Researcher: The target is the mRNA interferase MazF3: MKRGEIRWYRFKAPDKKRPVLILTRDSMLEYLGEVTVAPLTSTIRDIPSEVLLTKPDGMPTECAINCDHIQTVSKGNIGSVITILSPEKLQAVRAAVMFALNL

The starting antibody Fv, numbered sequentially along each chain, is: VH: QVQLVQSGAEVKKPGASVKVSCKASGYTLTTGAINWMRQAPGQGLEWMGWIYTFSRETTYADKFQGRVTFTLDTSISTAYMELSRLRSDDTAVYYCARNAYVDGEFIDALAIWGQGTLVTVSS VL: DVVMTQSPLSLPVTLGQPASISCRSSQSLIWFDDNDKLHWYLQKPGQSPQLLIYLGSNRFSGVPDRFSGSGSGTDFTLKISRVEAEDVGVYYCMQSLVSPYTFGQGTKLEIK

A model of the two together, with the target as the first chain:
Amino acid sequence: MKRGEIRWYRFKAPDKKRPVLILTRDSMLEYLGEVTVAPLTSTIRDIPSEVLLTKPDGMPTECAINCDHIQTVSKGNIGSVITILSPEKLQAVRAAVMFALNL
Amino acid sequence: QVQLVQSGAEVKKPGASVKVSCKASGYTLTTGAINWMRQAPGQGLEWMGWIYTFSRETTYADKFQGRVTFTLDTSISTAYMELSRLRSDDTAVYYCARNAYVDGEFIDALAIWGQGTLVTVSS
Amino acid sequence: DVVMTQSPLSLPVTLGQPASISCRSSQSLIWFDDNDKLHWYLQKPGQSPQLLIYLGSNRFSGVPDRFSGSGSGTDFTLKISRVEAEDVGVYYCMQSLVSPYTFGQGTKLEIK
């Protein structure tokens, strides 16, 4: 598990899965029981707190990282990797998080 | 009231380009997506692609990749579709449409359609 | 590309009778957030298409309640409980899960 990976996250197993972006820094991921994530949505709003992902990014469908819904989740509920973001997309995520949190 | 108003009909020769405009009124062209479709005479609808108005990200259907360009001029709330290297089978009515706004969010269904622009490509 | 197949392609209906249009996709139109990315449009003669049903079953604002959408995954149905003269036109389903977005072939509804 690394920062910048898009992974499946299971909530209320086994009925629902949602892709999430791993935001927690790599240096602590091994030691933490919980991780900070941003969920993906297929309902794209096209606003500064979202980052659009498409097939070239390694996603099977068009979706957006929703940085307005950053949350901490149990590491045990995080599943397999879907893709890893490019440095350019990670930089867009940084900007979206800063906008969402007014930093 | 929200509308999309398209430019008038055009007659073009093979090998030329056409640029169709789609002007938004009753709202500002700042968020959501403009989709472009076409319909050949007596045929069904064909999706050409979209442009997101904030991010300016585009997706083109593979069939049109390399021949079509979507642009925006937000100062006049207008989207544009330019199709190059025209062929006779590009004769169609071209539509722009905006995604639906429901309960404070855009969804990817197409709710607001322009009136259509007939482009005729003939020798 | 996701192939959308409509049936029937021509639908003559007597005024006041029900009508039903089928749309089938070559793959499931749900990915992870439980919304079917399937929409229904009507194109009346000489007009632009208009949205009827979004996300499988939701009636768009201003659409009469005689229109309903049902189905999930790969199989979808548009129903008109009692056909009126103003319902004449071509009905299209469209998927928006995966680019390119694709339409069905259209179903031409006519009053016989």

Modeller: All structures and outcomes here come from structure prediction, with no binding measurements behind them.

Researcher: What happens with G to Y at heavy-chain position 32, plus W to F at light-chain position 31?

Modeller: Computed binding goes down sharply. Light-chain W31 lies against target W8, P19, M59, P60, T61 and C63, while heavy-chain G32 just reaches target R45 and D46. The variant has no reliable placement. A smaller ring may underfill the first site, or tyrosine may crowd the second.

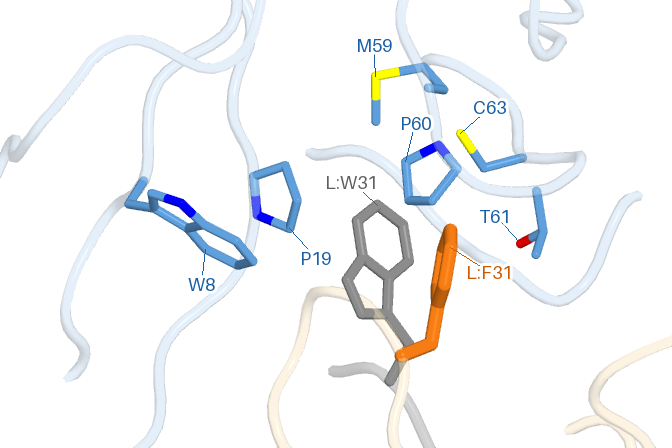
W to F at light-chain position 31, with the old side chain gray, the new one orange, and target W8, P19, M59, P60, T61 and C63 blue. Only one of the repeated predictions is pictured each time, with dashes for its possible hydrogen bonds; some don't hold up in repeat predictions, and the text doesn't count them.

Researcher: And S to H at light-chain position 99?

Modeller: It is a poorer predicted binder. The serine hydrogen-bonds to target E62. Histidine may be too bulky to replace it, though this variant's binding geometry is uncertain.

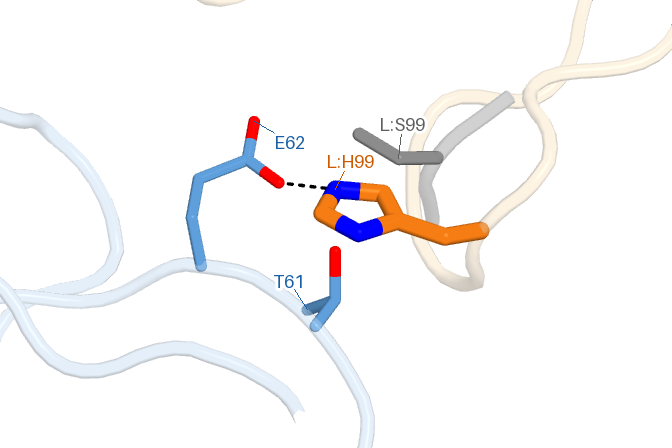
S to H at light-chain position 99, beside target T61 and E62.

Researcher: How about T to N at heavy-chain position 31, with L to F at light-chain position 97?

Modeller: The modelled interface improves greatly, making this the best design so far. Both old residues only graze the target. Heavy-chain N31 now hydrogen-bonds to the backbone of target R45 and rests against D46. Light-chain F97 covers target P60 and T61, its backbone bonding to T61. An amide suits exposed backbone, and an aromatic ring suits proline, so either change could contribute. Both carry forward.

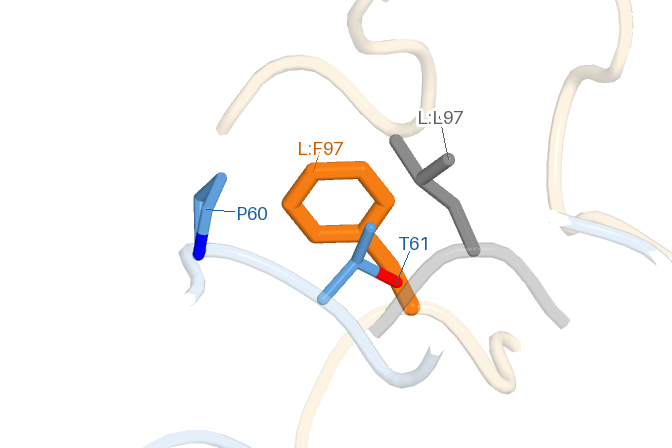
L to F at light-chain position 97, beside target P60 and T61.

Researcher: From there, what does F to W at heavy-chain position 54 do?

Modeller: Computed binding stays about the same, so phenylalanine remains. Either ring sits against target D46, I47 and P48, with a backbone hydrogen bond to D46. The larger ring finds no new partner.

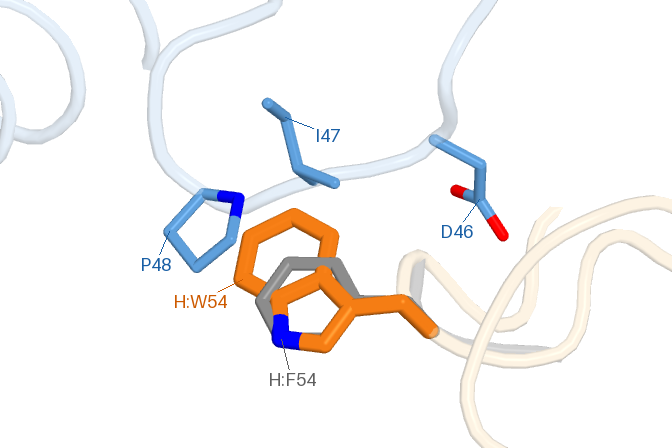
F to W at heavy-chain position 54, beside target D46, I47 and P48.

Researcher: What about F to Q at light-chain position 32?

Modeller: That is expected to reduce affinity. Phenylalanine contacts target W8, R18, P19 and T41, whereas glutamine keeps only W8 and P19. Light-chain D33 and N35 also lose their hydrogen bonds to target S42. The ring probably fills this patch and steadies the surrounding loop better than a flexible, polar side chain.

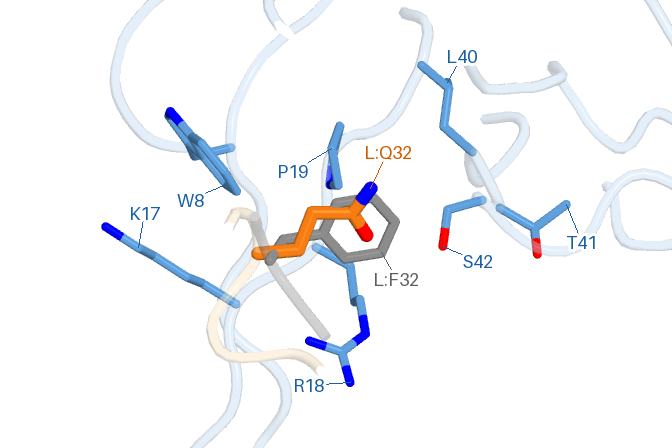
F to Q at light-chain position 32, with target W8, R18, P19, T41 and S42.

Researcher: And E to D at heavy-chain position 105?

Modeller: Predicted affinity is essentially unchanged, and glutamate stays. It touches target T43 and R45 and hydrogen-bonds to T43. The shorter aspartate merely rests on T43, suggesting that the other contacts add little.

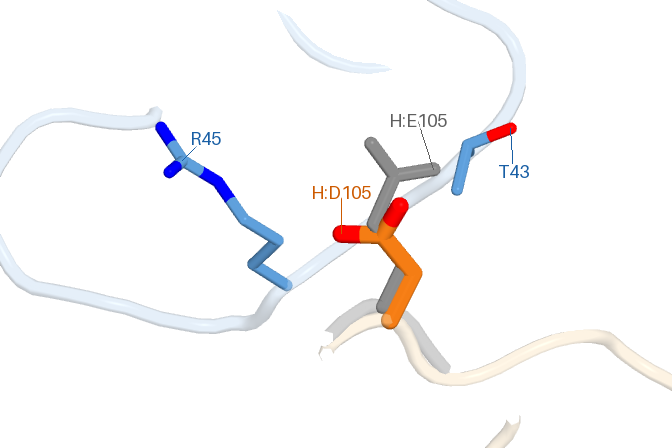
E to D at heavy-chain position 105, beside target T43 and R45.

Researcher: Suppose F to W at heavy-chain position 54 comes with D to Y at light-chain position 33?

Modeller: The modelled interface deteriorates. Tryptophan keeps the same contacts and is neutral alone, which points to the tyrosine. It trades aspartate's hydrogen bond to target S42 for contact with K16. Heavy-chain W50 and E105 also lose their bonds to target E62 and T43, respectively.

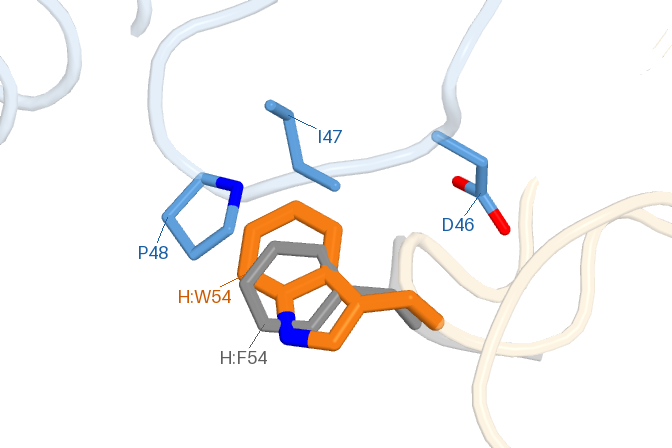
F to W at heavy-chain position 54, with target D46, I47 and P48.

Researcher: What comes of E to Q at heavy-chain position 57, plus S to R at light-chain position 99?

Modeller: This is a far poorer predicted binder. Neutral glutamine gives up the salt bridge to target K89 and the contact with L52. Arginine, despite its complementary charge, hardly engages target E62, where serine makes a hydrogen bond. Heavy-chain T53 and S55 lose their backbone bonds to target D46 too. Either change could be responsible.

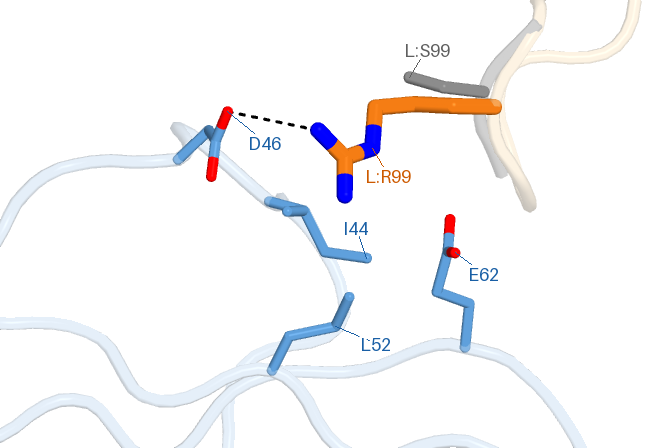
S to R at light-chain position 99, with the old binder overlaid on the new pose, and target I44, D46, L52 and E62.

Researcher: And E to S at heavy-chain position 105, with F to W at light-chain position 32?

Modeller: Computed binding goes down. Serine keeps only a contact with target T43, much like the tolerated aspartate. Tryptophan adds target L40 to phenylalanine's partners, but neighbouring light-chain W31 loses target W8. Crowding between the adjacent rings is plausible, although neither change is isolated.

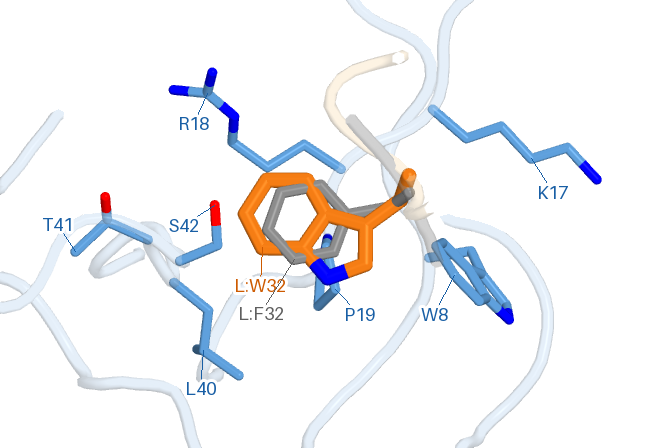
F to W at light-chain position 32, with target W8, R18, P19, L40 and T41.

Researcher: How does N to S at light-chain position 35 fare?

Modeller: It is expected to reduce affinity greatly. Asparagine hydrogen-bonds to target S42, and with serine the antibody cannot be placed with confidence. That bond alone does not explain so large a drop.

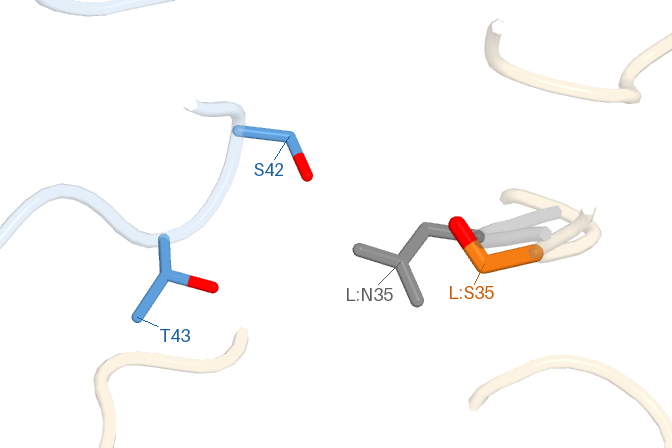
N to S at light-chain position 35, beside target S42 and T43.

Researcher: What about F to N at position 54 and E to I at position 57, both heavy-chain?

Modeller: The pair makes a poorer predicted binder. Asparagine adds a hydrogen bond to the backbone of target D46 but leaves I47 and P48 uncovered. Isoleucine keeps target L52 but cannot form the salt bridge to K89. Heavy-chain N31 also loses its hold on target R45 and D46. The new bond apparently cannot offset these losses.

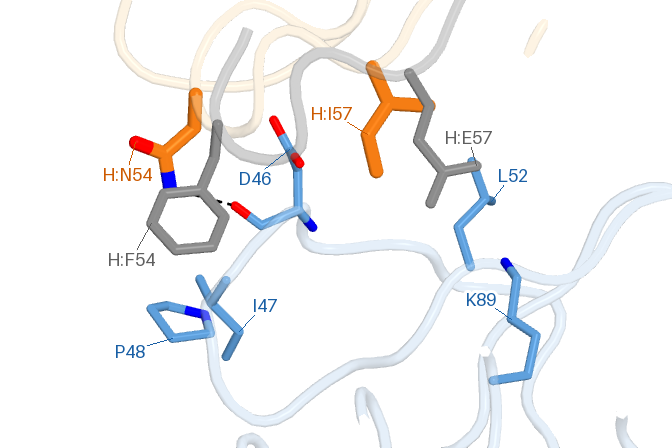
Heavy-chain F to N at position 54 and E to I at position 57, with target D46, I47, P48, L52 and K89.

Researcher: And heavy-chain F to M at position 54, with I to H at position 107?

Modeller: The modelled interface holds about level, and neither change is kept. Methionine preserves the contacts with target D46, I47 and P48, while histidine meets target T43 as isoleucine does. Position 54 seems to need hydrophobic bulk more than a ring.

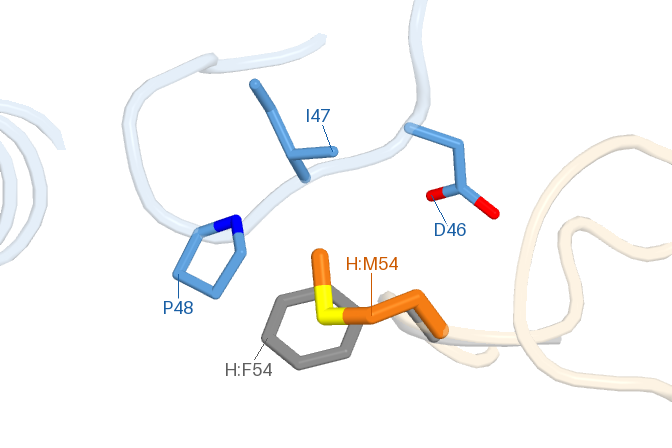
F to M at heavy-chain position 54, beside target D46, I47 and P48.

Researcher: What follows from E to L at heavy-chain position 57, plus F to M at light-chain position 32?

Modeller: Computed binding falls steeply. Leucine retains target L52 without the salt bridge to K89. Methionine gains target L40 but loses W8 and R18. Losing the charge pair and losing the flat aromatic surface could both matter.

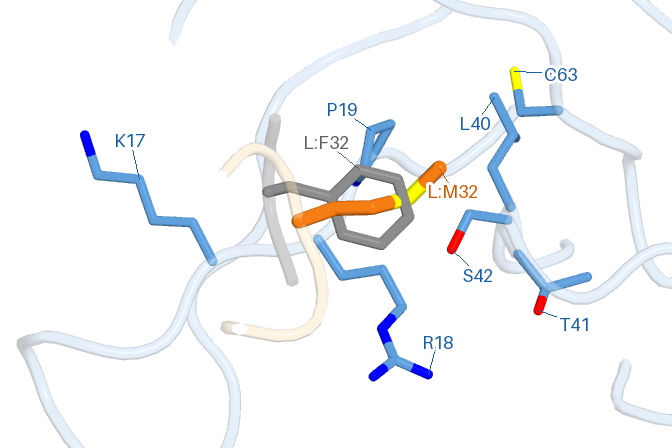
F to M at light-chain position 32, with target R18, P19, L40 and T41.

Researcher: How about T to V at heavy-chain position 53, with N to L at light-chain position 35?

Modeller: This is a better predicted binder and becomes the best design so far. Valine keeps threonine's backbone bond to target D46, which needs no hydroxyl. Leucine only brushes target S42 and T43, giving up asparagine's bond, while light-chain K37 gains one to the backbone of target S42. Asparagine's bond is therefore dispensable here, though the credit cannot be assigned to either change.

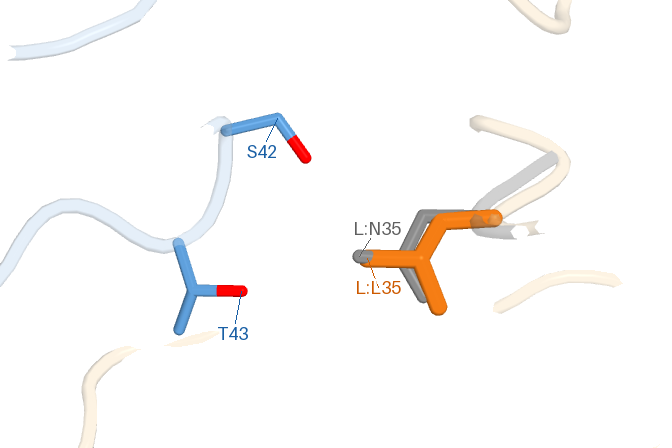
N to L at light-chain position 35, beside target S42 and T43.

Researcher: On that design, what does E to L at heavy-chain position 105 do?

Modeller: Computed binding hardly moves, so glutamate stays. Both side chains lie against target T43 and R45, suggesting that charge matters little here.

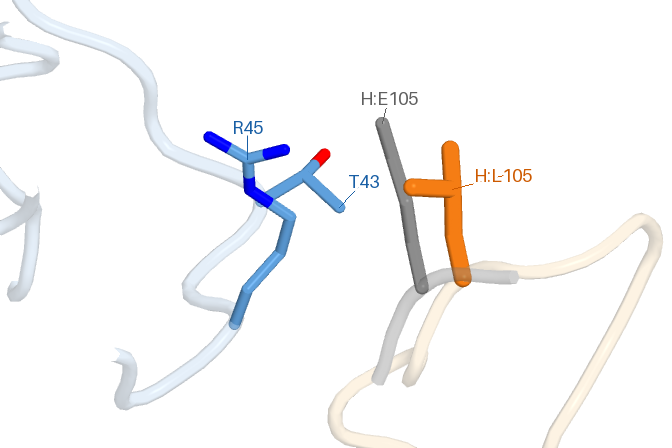
E to L at heavy-chain position 105, beside target T43 and R45.

Researcher: And D to P at heavy-chain position 108?

Modeller: It is expected to enhance affinity, and it is kept. Aspartate has no consistent target contact, and proline only skims target T43. Elsewhere, heavy-chain F106 gains target T43 and I44, and heavy-chain N31 gains target I47, while heavy-chain E105 leaves T43. Proline restricts the backbone, so it may act indirectly by shaping the CDR-H3 loop.

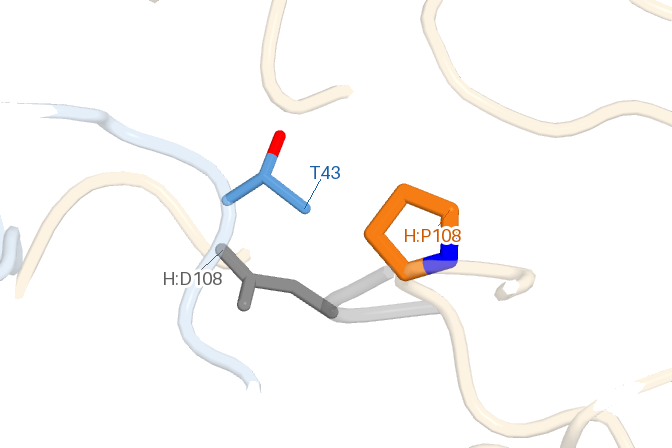
D to P at heavy-chain position 108, with the old binder overlaid on the new pose, near target T43.

Researcher: Which design is best overall?

Modeller: The one carrying heavy-chain N31, V53 and P108 with light-chain L35 and F97. It is a far better predicted binder than the start, with a confidently modelled interface: VH: QVQLVQSGAEVKKPGASVKVSCKASGYTLTNGAINWMRQAPGQGLEWMGWIYVFSRETTYADKFQGRVTFTLDTSISTAYMELSRLRSDDTAVYYCARNAYVDGEFIPALAIWGQGTLVTVSS VL: DVVMTQSPLSLPVTLGQPASISCRSSQSLIWFDDLDKLHWYLQKPGQSPQLLIYLGSNRFSGVPDRFSGSGSGTDFTLKISRVEAEDVGVYYCMQSFVSPYTFGQGTKLEIK

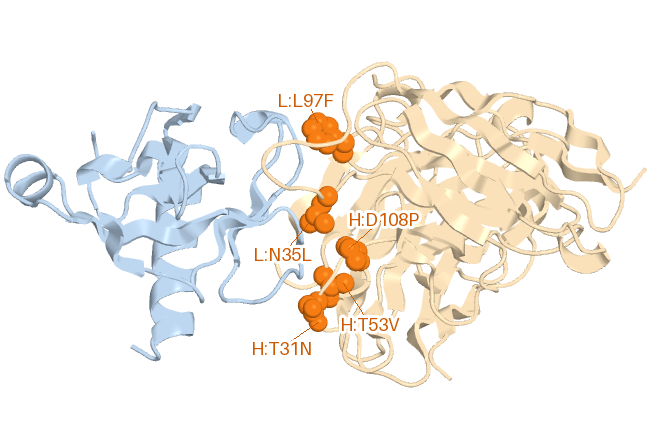
The final complex, with the target pale blue, the binder pale orange and side chains that differ from the start as orange spheres.

Researcher: What does this target want from a binder?

Modeller: The predictions favor aromatic light-chain residues over the target's nonpolar patches: W31 and F32 around target W8 and P19, and F97 on target P60 and T61. They also favor hydrogen-bonding partners, with light-chain D33 and K37 at target S42, and the small light-chain S99 at target E62, alongside light-chain Y101 and heavy-chain W50.

Target R45 and D46 are held by heavy-chain N31 and the backbone of heavy-chain positions 32 and 53 to 55. Heavy-chain position 54 suits a sizeable hydrophobic residue, whether F, W or M. Glutamate appears preferred at heavy-chain position 57, opposite target K89, though its replacements all come with other changes. Heavy-chain position 105 is fairly permissive, and 108 favors proline.

The predictions argue against glutamine at light-chain position 32, tyrosine at 33 and bulky residues at 99. They also disfavor serine at light-chain position 35, even though leucine is accommodated there alongside heavy-chain V53.